A nanobody against the co-chaperonin GroES

A leucine lies on a strand of GroES, the lid of the GroEL folding chamber, amid a patch of nonpolar side chains bordered by lysines and acidic residues. This patch is the target site for the nanobody described here. Structures and outcomes alike come from computation, and none has been confirmed by experiment.

Target sequence: MNIRPLHDRVIIKREEVETRSAGGIVLTGSAATKSTRAKVLAVGKGRILENGTVQPLDVKVGDIVIFNDGYGVKSEKIDGEEVLIISENDILAIVE

Starting nanobody: EVQLLESGGGLVQPGGSLRLSCAASGFSILFYLMSWVRQAPGKGPEWVSGIIGFTGTTYYARSVKGRFTISRDNSKNTLYLQMNSLRAEDTAVYYCARSNYYPDGGRALEAIDYRGQGTLVTVSS

In silico complex, binder last:
Amino acid sequence: MNIRPLHDRVIIKREEVETRSAGGIVLTGSAATKSTRAKVLAVGKGRILENGTVQPLDVKVGDIVIFNDGYGVKSEKIDGEEVLIISENDILAIVE
Amino acid sequence: EVQLLESGGGLVQPGGSLRLSCAASGFSILFYLMSWVRQAPGKGPEWVSGIIGFTGTTYYARSVKGRFTISRDNSKNTLYLQMNSLRAEDTAVYYCARSNYYPDGGRALEAIDYRGQGTLVTVSS
């Protein structure tokens, strides 16, 4: 299955949150907390401006981003794993 | 744990063909940039080809473009390199590699975080 994001959309994979201590015991209540960091899997071609030109996205495939996980985030299950489809507006930062 | 196992190398005459395979385990190639890197005797590593697992977009070094074809089967978690019209200068150990960045000629090797043990390809009469 090939999925290509349109315009300023980005497909991301949420990072796994470490939930085990060295002894295999969960030490905090964070075991249920979803990460707000994600790896960029695909980027759209960019925002189409009023003059018809395309402004490319600032994110690239492979970037780790911090994103706003809200109602506008679309989840899809691919190969048994969740991916998210978001707008560039929901990407808050790139981790460098 | 991440493992990459290359196979398909061997001895072939100039003009011949080989198909390399790389079985990946411990991660899904769908979510990574996968590459082939080669190292000829006495030379530094050379990035050969890459594929974005999620989109299927392919990239090739100029030295192999038109002769080599990278592909993958996400359902088998396996990366392939079809090598046609082989030349003596293609003789090298070929490594399957996982990358976190889009390949851009000069930085593709720096993005590699795992590679396999390699498979030897010898092109000789």
């Amino acid at each position: 299955m090939n999925i290509r994001p349109l315009h300023d959309r980005v497909i991301i994979k949420r990072e796994e949150v470490e939930t085990r201590s060295a002894g295999g015991i969960v030490l905090t209540g964070s075991a249920a907390t979803k990460s707000t960091r994600a790896k960029v899997l695909a980027v759209g071609k960019g925002r189409i401006l009023e003059n018809g030109t395309v402004q490319p996205l600032d994110v690239k495939v492979g970037d780790i981003v911090i994103f706003n996980d809200g109602y506008g985030v679309k989840s899809e299950k691919i190969d048994g794993e969740e991916v998210l489809i978001i707008s560039e507006n929901d990407i808050l930062a790139i981790v460098e | 744990e991440v493992q990459l196992l290359e196979s398909g190398g061997g001895l072939v005459q100039p003009g011949g063909s080989l198909r390399l395979s790389c079985a990946a385990s411990g991660f899904s190639i769908l979510f990574y940039l996968m590459s082939w890197v080669r190292q000829a005797p006495g030379k530094g590593p050379e990035w050969v080809s890459g594929i974005i697992g999620f989109t299927g977009t392919t990239y090739y070094a100029r030295s192999v473009k038109g002769r080599f074809t990278i592909s993958r089967d996400n359902s088998k978690n396996t990366l392939y390199l079809q090598m046609n019209s082989l030349r003596a200068e293609d003789t090298a150990v070929y490594y399957c590699a996982r990358s976190n960045y889009y390949p851009d000629g000069g930085r593709a090797l720096e993005a590699i975080d795992y590679r396999g043990q390699g498979t030897l390809v010898t092109v000789s009469s």

Numbering is sequential along each chain and follows no antibody scheme. The leucine is target Leu41, and two binder phenylalanines meet it. Phe31 in CDR1 also touches target Lys13, Glu81 and Val83 and makes a backbone hydrogen bond to Lys39. Phe54 in CDR2 also rests against target Ile3, Ile11, Ala42 and Ile78. Each step is made on the working design, the best so far, and compared with it.

Step 1, F54N+N100Y, gives a predicted loss. Binder Phe54 gives way to a small polar amide, while Asn100 in CDR3, which only grazes target Lys39, becomes a bulky ring. The complex cannot be modelled reliably. Lost nonpolar packing is a plausible cause, but the two edits cannot be separated.

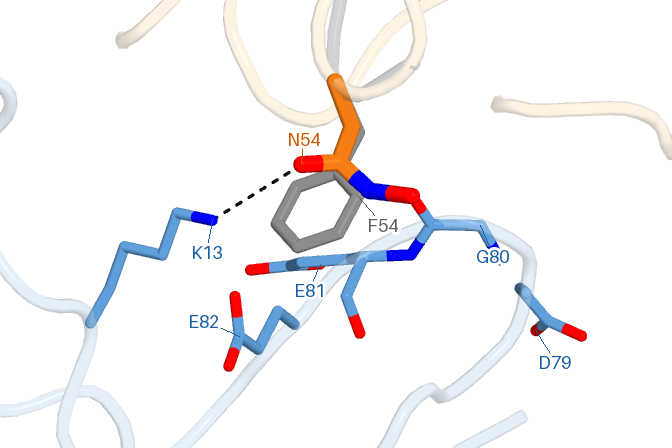
F54N near target Lys13, Asp79 and Glu81, with the old binder laid onto the new pose, the old side chain gray, the new one orange and target residues blue. In every panel, a dashed line is a polar contact in that particular model; the text follows the consensus of the predictions, so the two can differ.

In step 2, N100D, computed binding goes up sharply. Aspartate is about the size of asparagine but carries a negative charge, and the glancing contact with target Lys39 becomes a salt bridge. This pairing probably explains the gain, and Asp100 enters the working design.

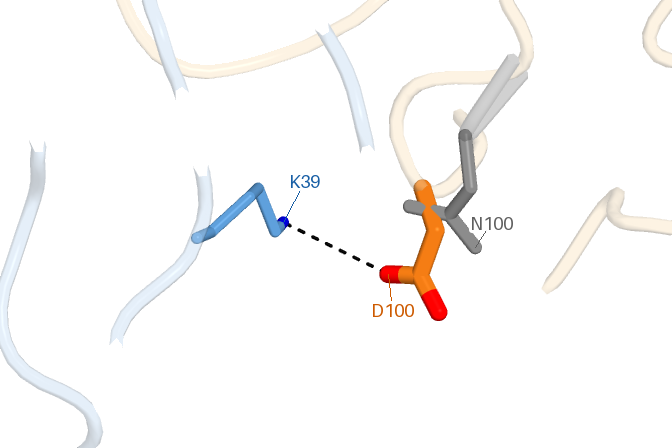
N100D beside target Lys39.

Step 3, F31Y+Y101F, is predicted to be severely damaging. It adds a hydroxyl to the binder ring beside target Leu41 and Val83, and removes one from the CDR3 ring lying against target Lys39, Leu41, Val61 and Gly62. No dependable pose emerges to show which change is responsible.

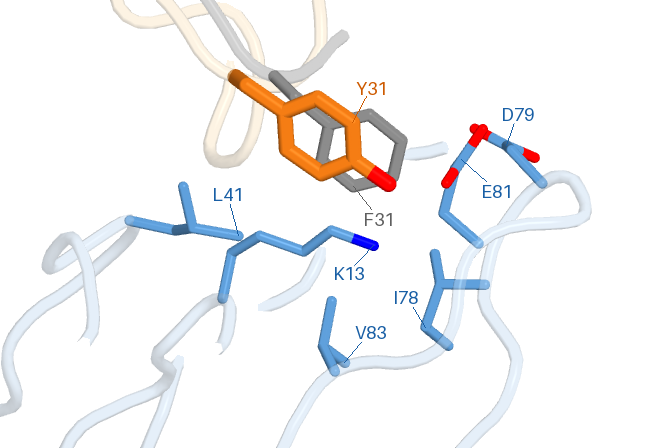
F31Y among target Lys13, Leu41, Glu81 and Val83.

Y101S+P103W, step 4, brings a predicted loss. Binder Ser101 keeps only a faint touch on target Gly62, and Trp103 finds no steady partner where proline brushed target Val61. Binder Tyr102 gains contact with target Lys60, while binder Ser28 loses its hydrogen bond to target Asp79. The added bulk apparently fails to replace the packing surrendered at 101.

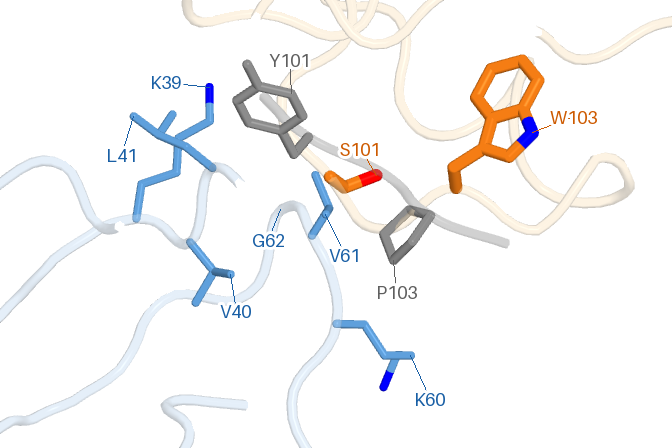
Y101S+P103W with target Lys39, Leu41, Lys60, Val61 and Gly62.

With I29L in step 5, computed binding goes down. Neither side chain at this CDR1 position makes a lasting contact with GroES, so the contacts do not explain the result.

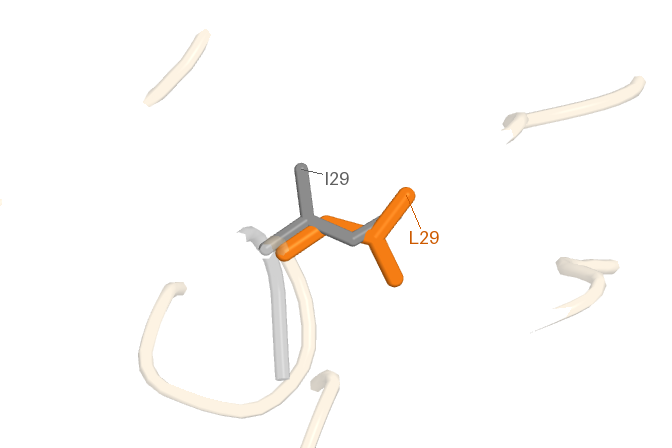
I29L, with no target residue close enough to draw.

Step 6, F31K, produces a large predicted loss. A flexible, charged chain replaces the ring, and the binder's placement becomes uncertain. Lysine presumably covers target Leu41 and Val83 poorly, and although target Glu81 offers an opposite charge, Lys13 offers a like one.

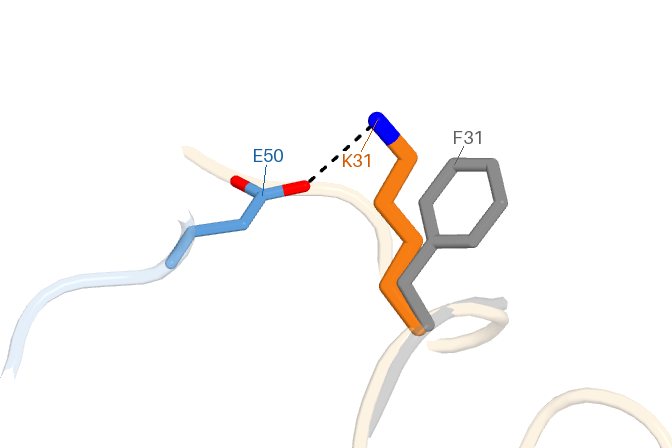
F31K with target Glu50, the old binder laid onto the new pose.

F31W in step 7 is predicted to be damaging. Tryptophan keeps the contacts of phenylalanine and also reaches target Ile78. Elsewhere, binder Asp104 gains a salt bridge to target Lys60, and binder Ser28 loses its bond to target Asp79. The larger ring may force its neighbors to adjust, a reminder that touching more residues need not mean a better fit.

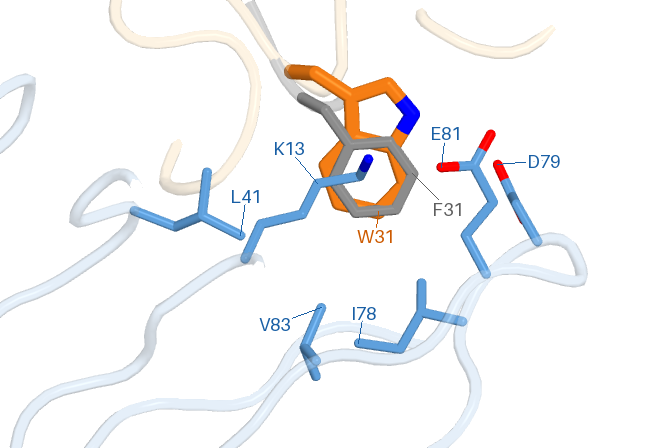
F31W among target Lys13, Leu41, Ile78, Glu81 and Val83.

Step 8, Y101I+R107E, yields a predicted gain. Binder Ile101 gives up the tyrosine's contact with target Leu41, stays against Val61 and Gly62, and makes a backbone hydrogen bond to Lys39. Other CDR3 contacts shift too: Pro103 meets target Gly62 and Asp63, Asp104 pairs with target Lys60, and Asp100 loses its salt bridge. Binder position 107 has no steady contact before or after. The loop may sit better as a whole, though neither edit can be credited alone. Both are carried forward.

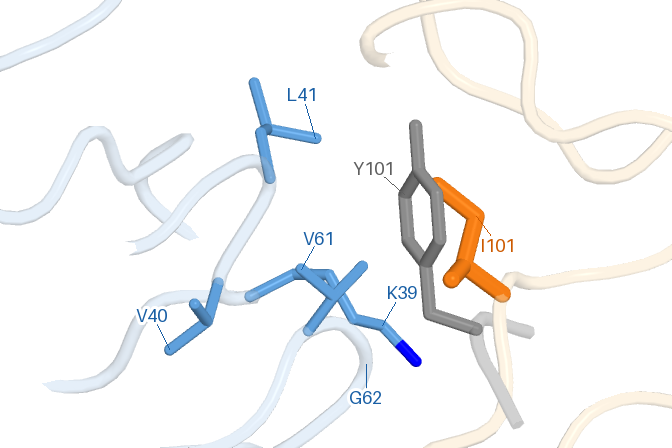
Y101I beside target Lys39, Leu41, Val61 and Gly62.

In step 9, F31I, computed binding goes down. Isoleucine retains target Leu41 and Glu81 but no longer reaches Lys13 or Val83. Binder Ser28 and Leu30 now touch target Glu81, and Ser28 releases target Asp79. Nonpolar character alone seems insufficient without the reach of the flat ring.

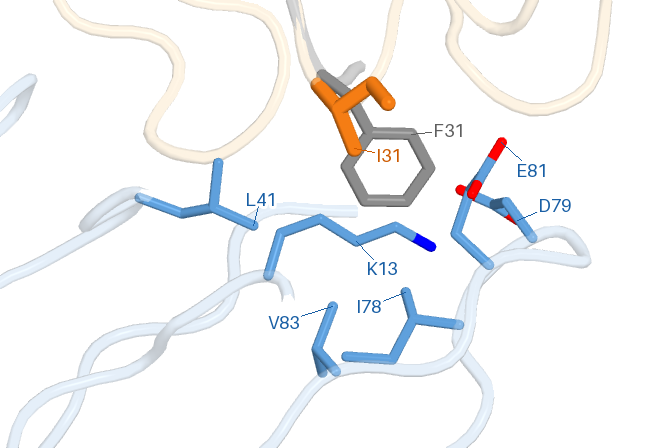
F31I among target Lys13, Leu41, Glu81 and Val83.

F54V+Y102L, step 10, leads to a large predicted loss. Binder Val54 keeps target Ile11 and Leu41 and forms a hydrogen bond between its backbone and that of target Ile3, but loses Ala42 and Ile78. In CDR3, Leu102 skims only target Val61, where tyrosine also skimmed Gly62, and Ile101 loses its hold on target Lys39 and Gly62. New interactions, including a hydrogen bond from binder Arg72 to the backbone of target Met1 and the restored Asp100 salt bridge, evidently do not compensate.

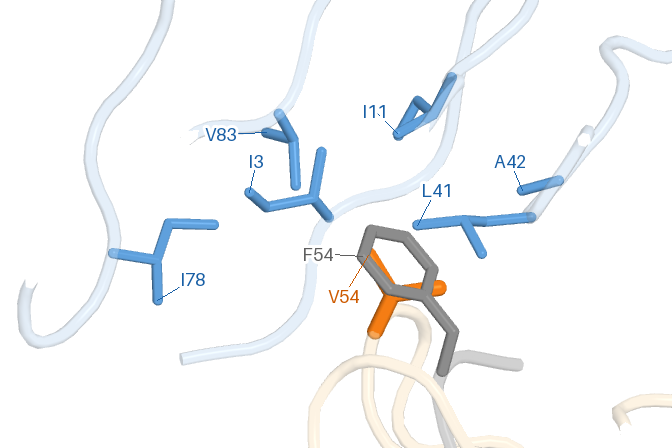
F54V with target Ile3, Ile11, Leu41, Ala42 and Ile78.

Step 11 makes F31Y on its own, and computed binding goes down steeply. Tyrosine still lies against target Lys13, Leu41 and Glu81 and adds a hydrogen bond to Glu81, but contact with Val83 disappears. Accommodating the hydroxyl may cost more in packing and shed water than the bond returns. This edit could also account for step 3, although the working design has since changed.

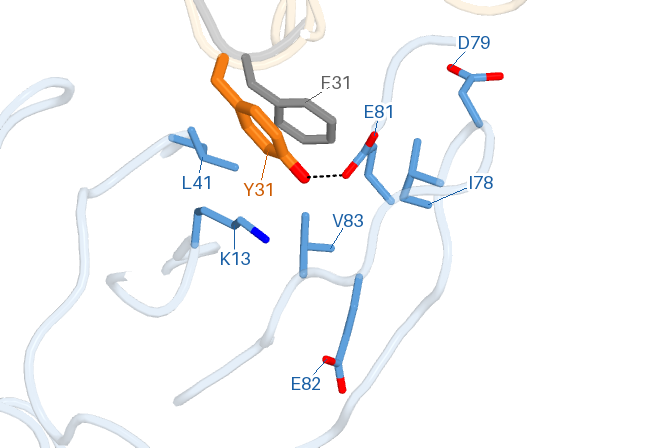
F31Y with target Lys13, Leu41, Glu81 and Val83.

F31R+I101T in step 12 is predicted to be highly damaging. The binder trades its CDR1 ring for a positive charge and puts a smaller, polar residue where Ile101 met target Val61 and Gly62. Both changes could weaken nonpolar packing, but the pose is too uncertain to tell.

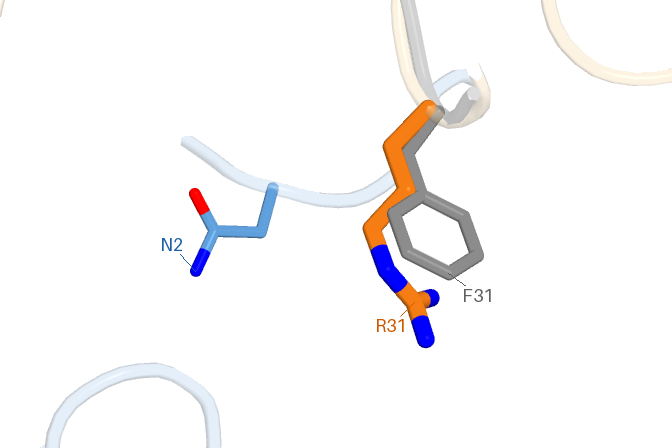
F31R with target Asn2, the old binder laid onto the new pose.

Step 13, S28K+Y102E, is predicted to be tolerated, with little change either way. Binder position 28 exchanges its hydrogen bond to target Asp79 for packing against Glu81, and binder Glu102 brushes target Val61 and Gly62 as the tyrosine did. These contacts appear adaptable, unless opposing effects cancel. Neither edit is kept.

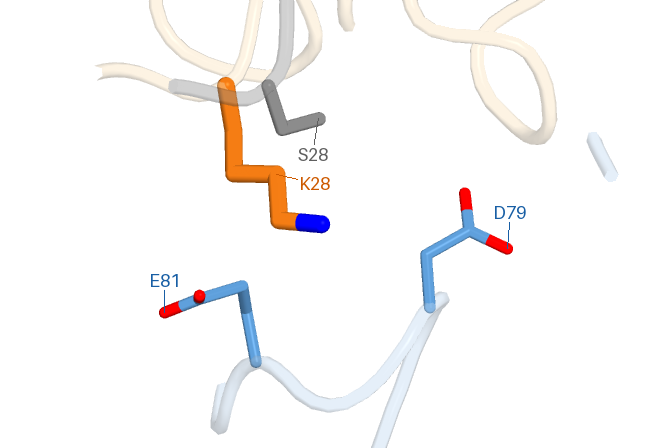
S28K near target Asp79 and Glu81.

I29L returns in step 14 and leaves computed binding about level. Again neither residue holds a contact with the target. The contrast with step 5 suggests that the effect depends on the surrounding sequence or reflects variation in the prediction. The working design retains Ile29.

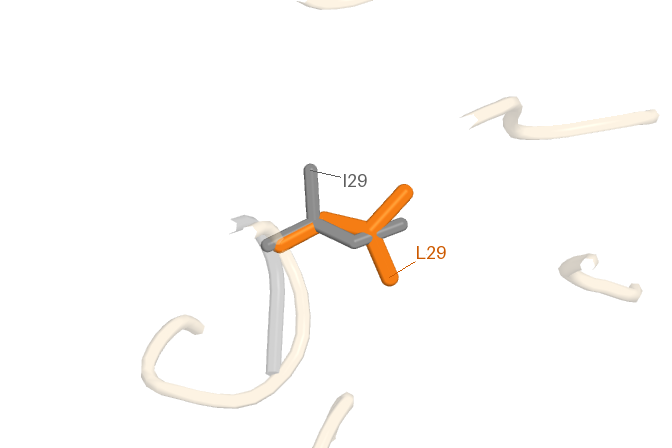
I29L, with no target residue within drawing range.

Step 15, L30Y+D104T, results in a large predicted loss. Binder Tyr30 preserves the leucine's contact with target Ile78 and adds hydrogen bonds to target Asn2 and the backbone of Met1. Binder Thr104 loses the salt bridge to target Lys60 and finds no replacement. Bonds to a potentially mobile chain end may be worth little, but either edit could be responsible.

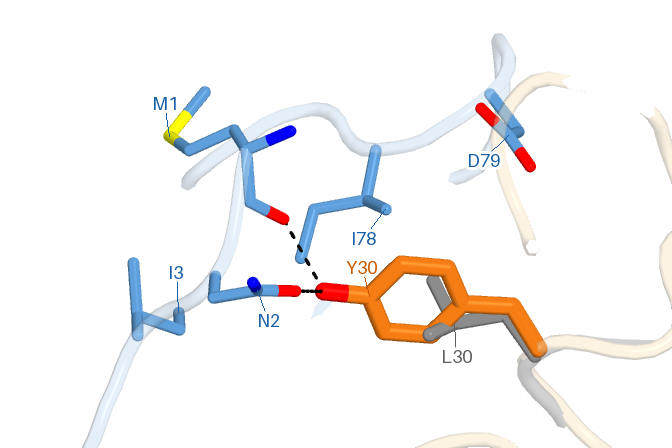
L30Y with target Met1, Asn2 and Ile78.

D104P, step 16, is predicted to be advantageous. Proline also gives up the salt bridge to target Lys60 and has no steady contact of its own. However, binder Phe31 and Asp100 both gain backbone hydrogen bonds to target Lys39, and Asp100 recovers its salt bridge there, while binder Ile101 releases target Lys39, Val61 and Gly62. Proline restricts the backbone and may favor a CDR3 shape that engages Lys39 better. Losing the Lys60 bridge is therefore unlikely to explain step 15 by itself. Pro104 joins the working design.

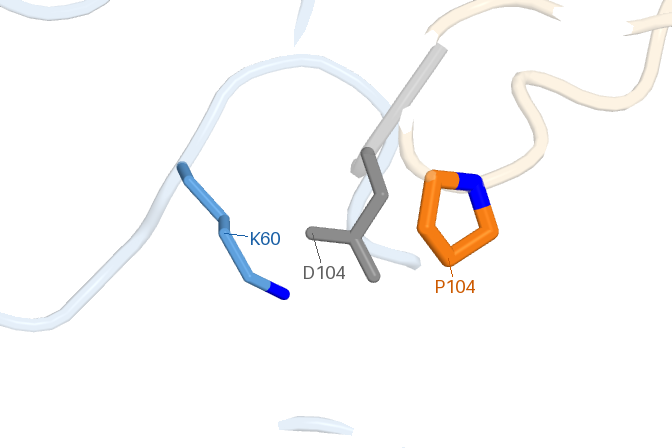
D104P near target Lys60.

With F54R in step 17, computed binding goes far down. The phenylalanine lay against target Ile3, Ile11, Leu41 and Ala42, whereas the arginine variant has no trustworthy pose. None of those target side chains can balance a charge, which probably makes arginine costly to bury.

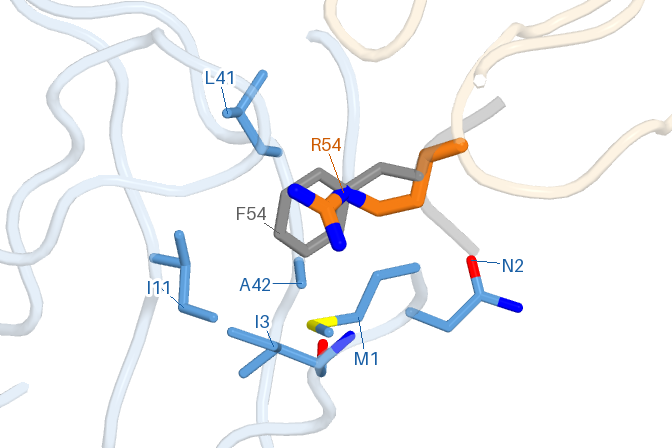
F54R with target Ile3, Ile11, Leu41 and Ala42.

Step 18, F31I+F54L, gives a heavy predicted loss. Both binder rings around target Leu41 become smaller aliphatic groups, and the arrangement of the complex is left in doubt. This agrees with the shortfall of isoleucine in step 9, though the share due to Leu54 is unknown.

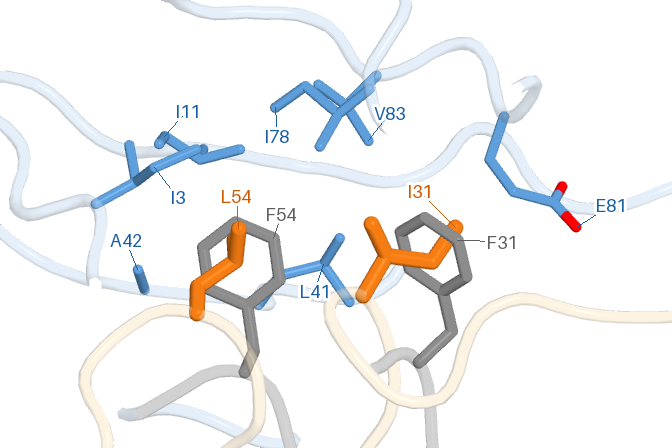
F31I+F54L with target Ile3, Ile11, Leu41, Glu81 and Val83.

F31Y+F54P, step 19, is predicted to be strongly damaging. The new contacts cannot be assigned with confidence. Tyrosine at binder position 31 was already unfavorable alone, and proline at 54 removes the other ring from target Leu41 and may distort CDR2.

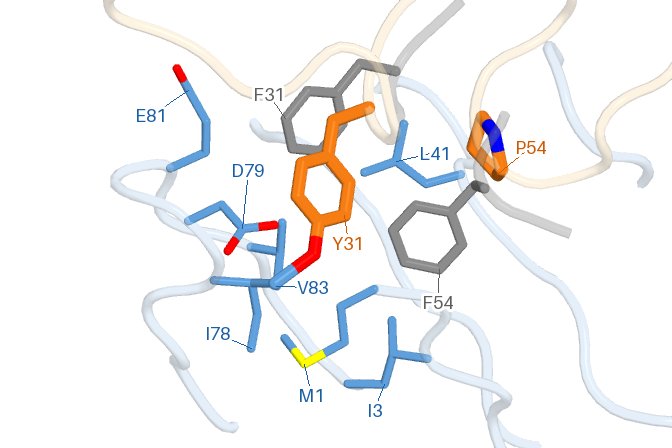
F31Y+F54P with target Ile3, Leu41, Ile78, Glu81 and Val83.

The best design overall is the one from step 16, carrying N100D+Y101I+D104P+R107E, all in CDR3. It shows a large predicted gain over the start, and its modelled interface is moderately confident.

Final nanobody: EVQLLESGGGLVQPGGSLRLSCAASGFSILFYLMSWVRQAPGKGPEWVSGIIGFTGTTYYARSVKGRFTISRDNSKNTLYLQMNSLRAEDTAVYYCARSDIYPPGGEALEAIDYRGQGTLVTVSS

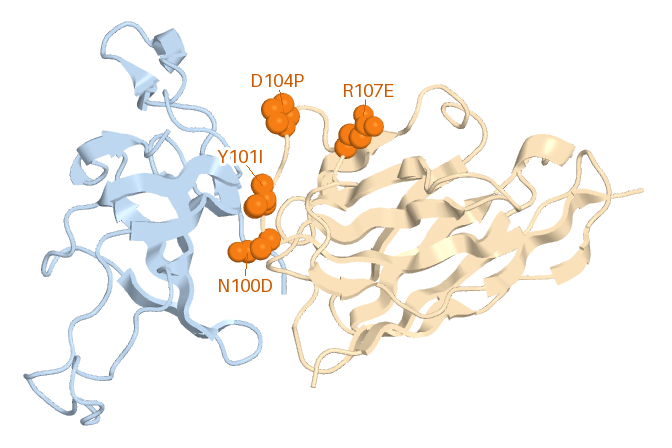
The whole final complex, with the target pale blue, the binder pale orange and the side chains that differ from the start as orange spheres.

The predictions favor a binder that flanks target Leu41 with phenylalanines at positions 31 and 54. The case is firmest at 31, where tryptophan and isoleucine each lower computed binding and tyrosine and lysine lower it greatly. At 54, facing target Ile3, Ile11 and Ala42, every replacement accompanies a predicted loss, although only arginine is tested alone. Around this core, binder Leu30, Ile52 and Thr55 touch target Ile78, Val61 and Ala42 respectively, and binder Ser28 bonds to target Asp79.

In CDR3, the predictions favor aspartate at 100 to pair with target Lys39, proline at 104, probably for loop shape, and Ile101 with Glu107 as a pair. In that setting, binder Tyr102 lies across target Lys39, Val61 and Gly62. The changes to avoid are charge, added polarity or altered size at the two phenylalanines, and any trade of their close nonpolar fit for an extra hydrogen bond.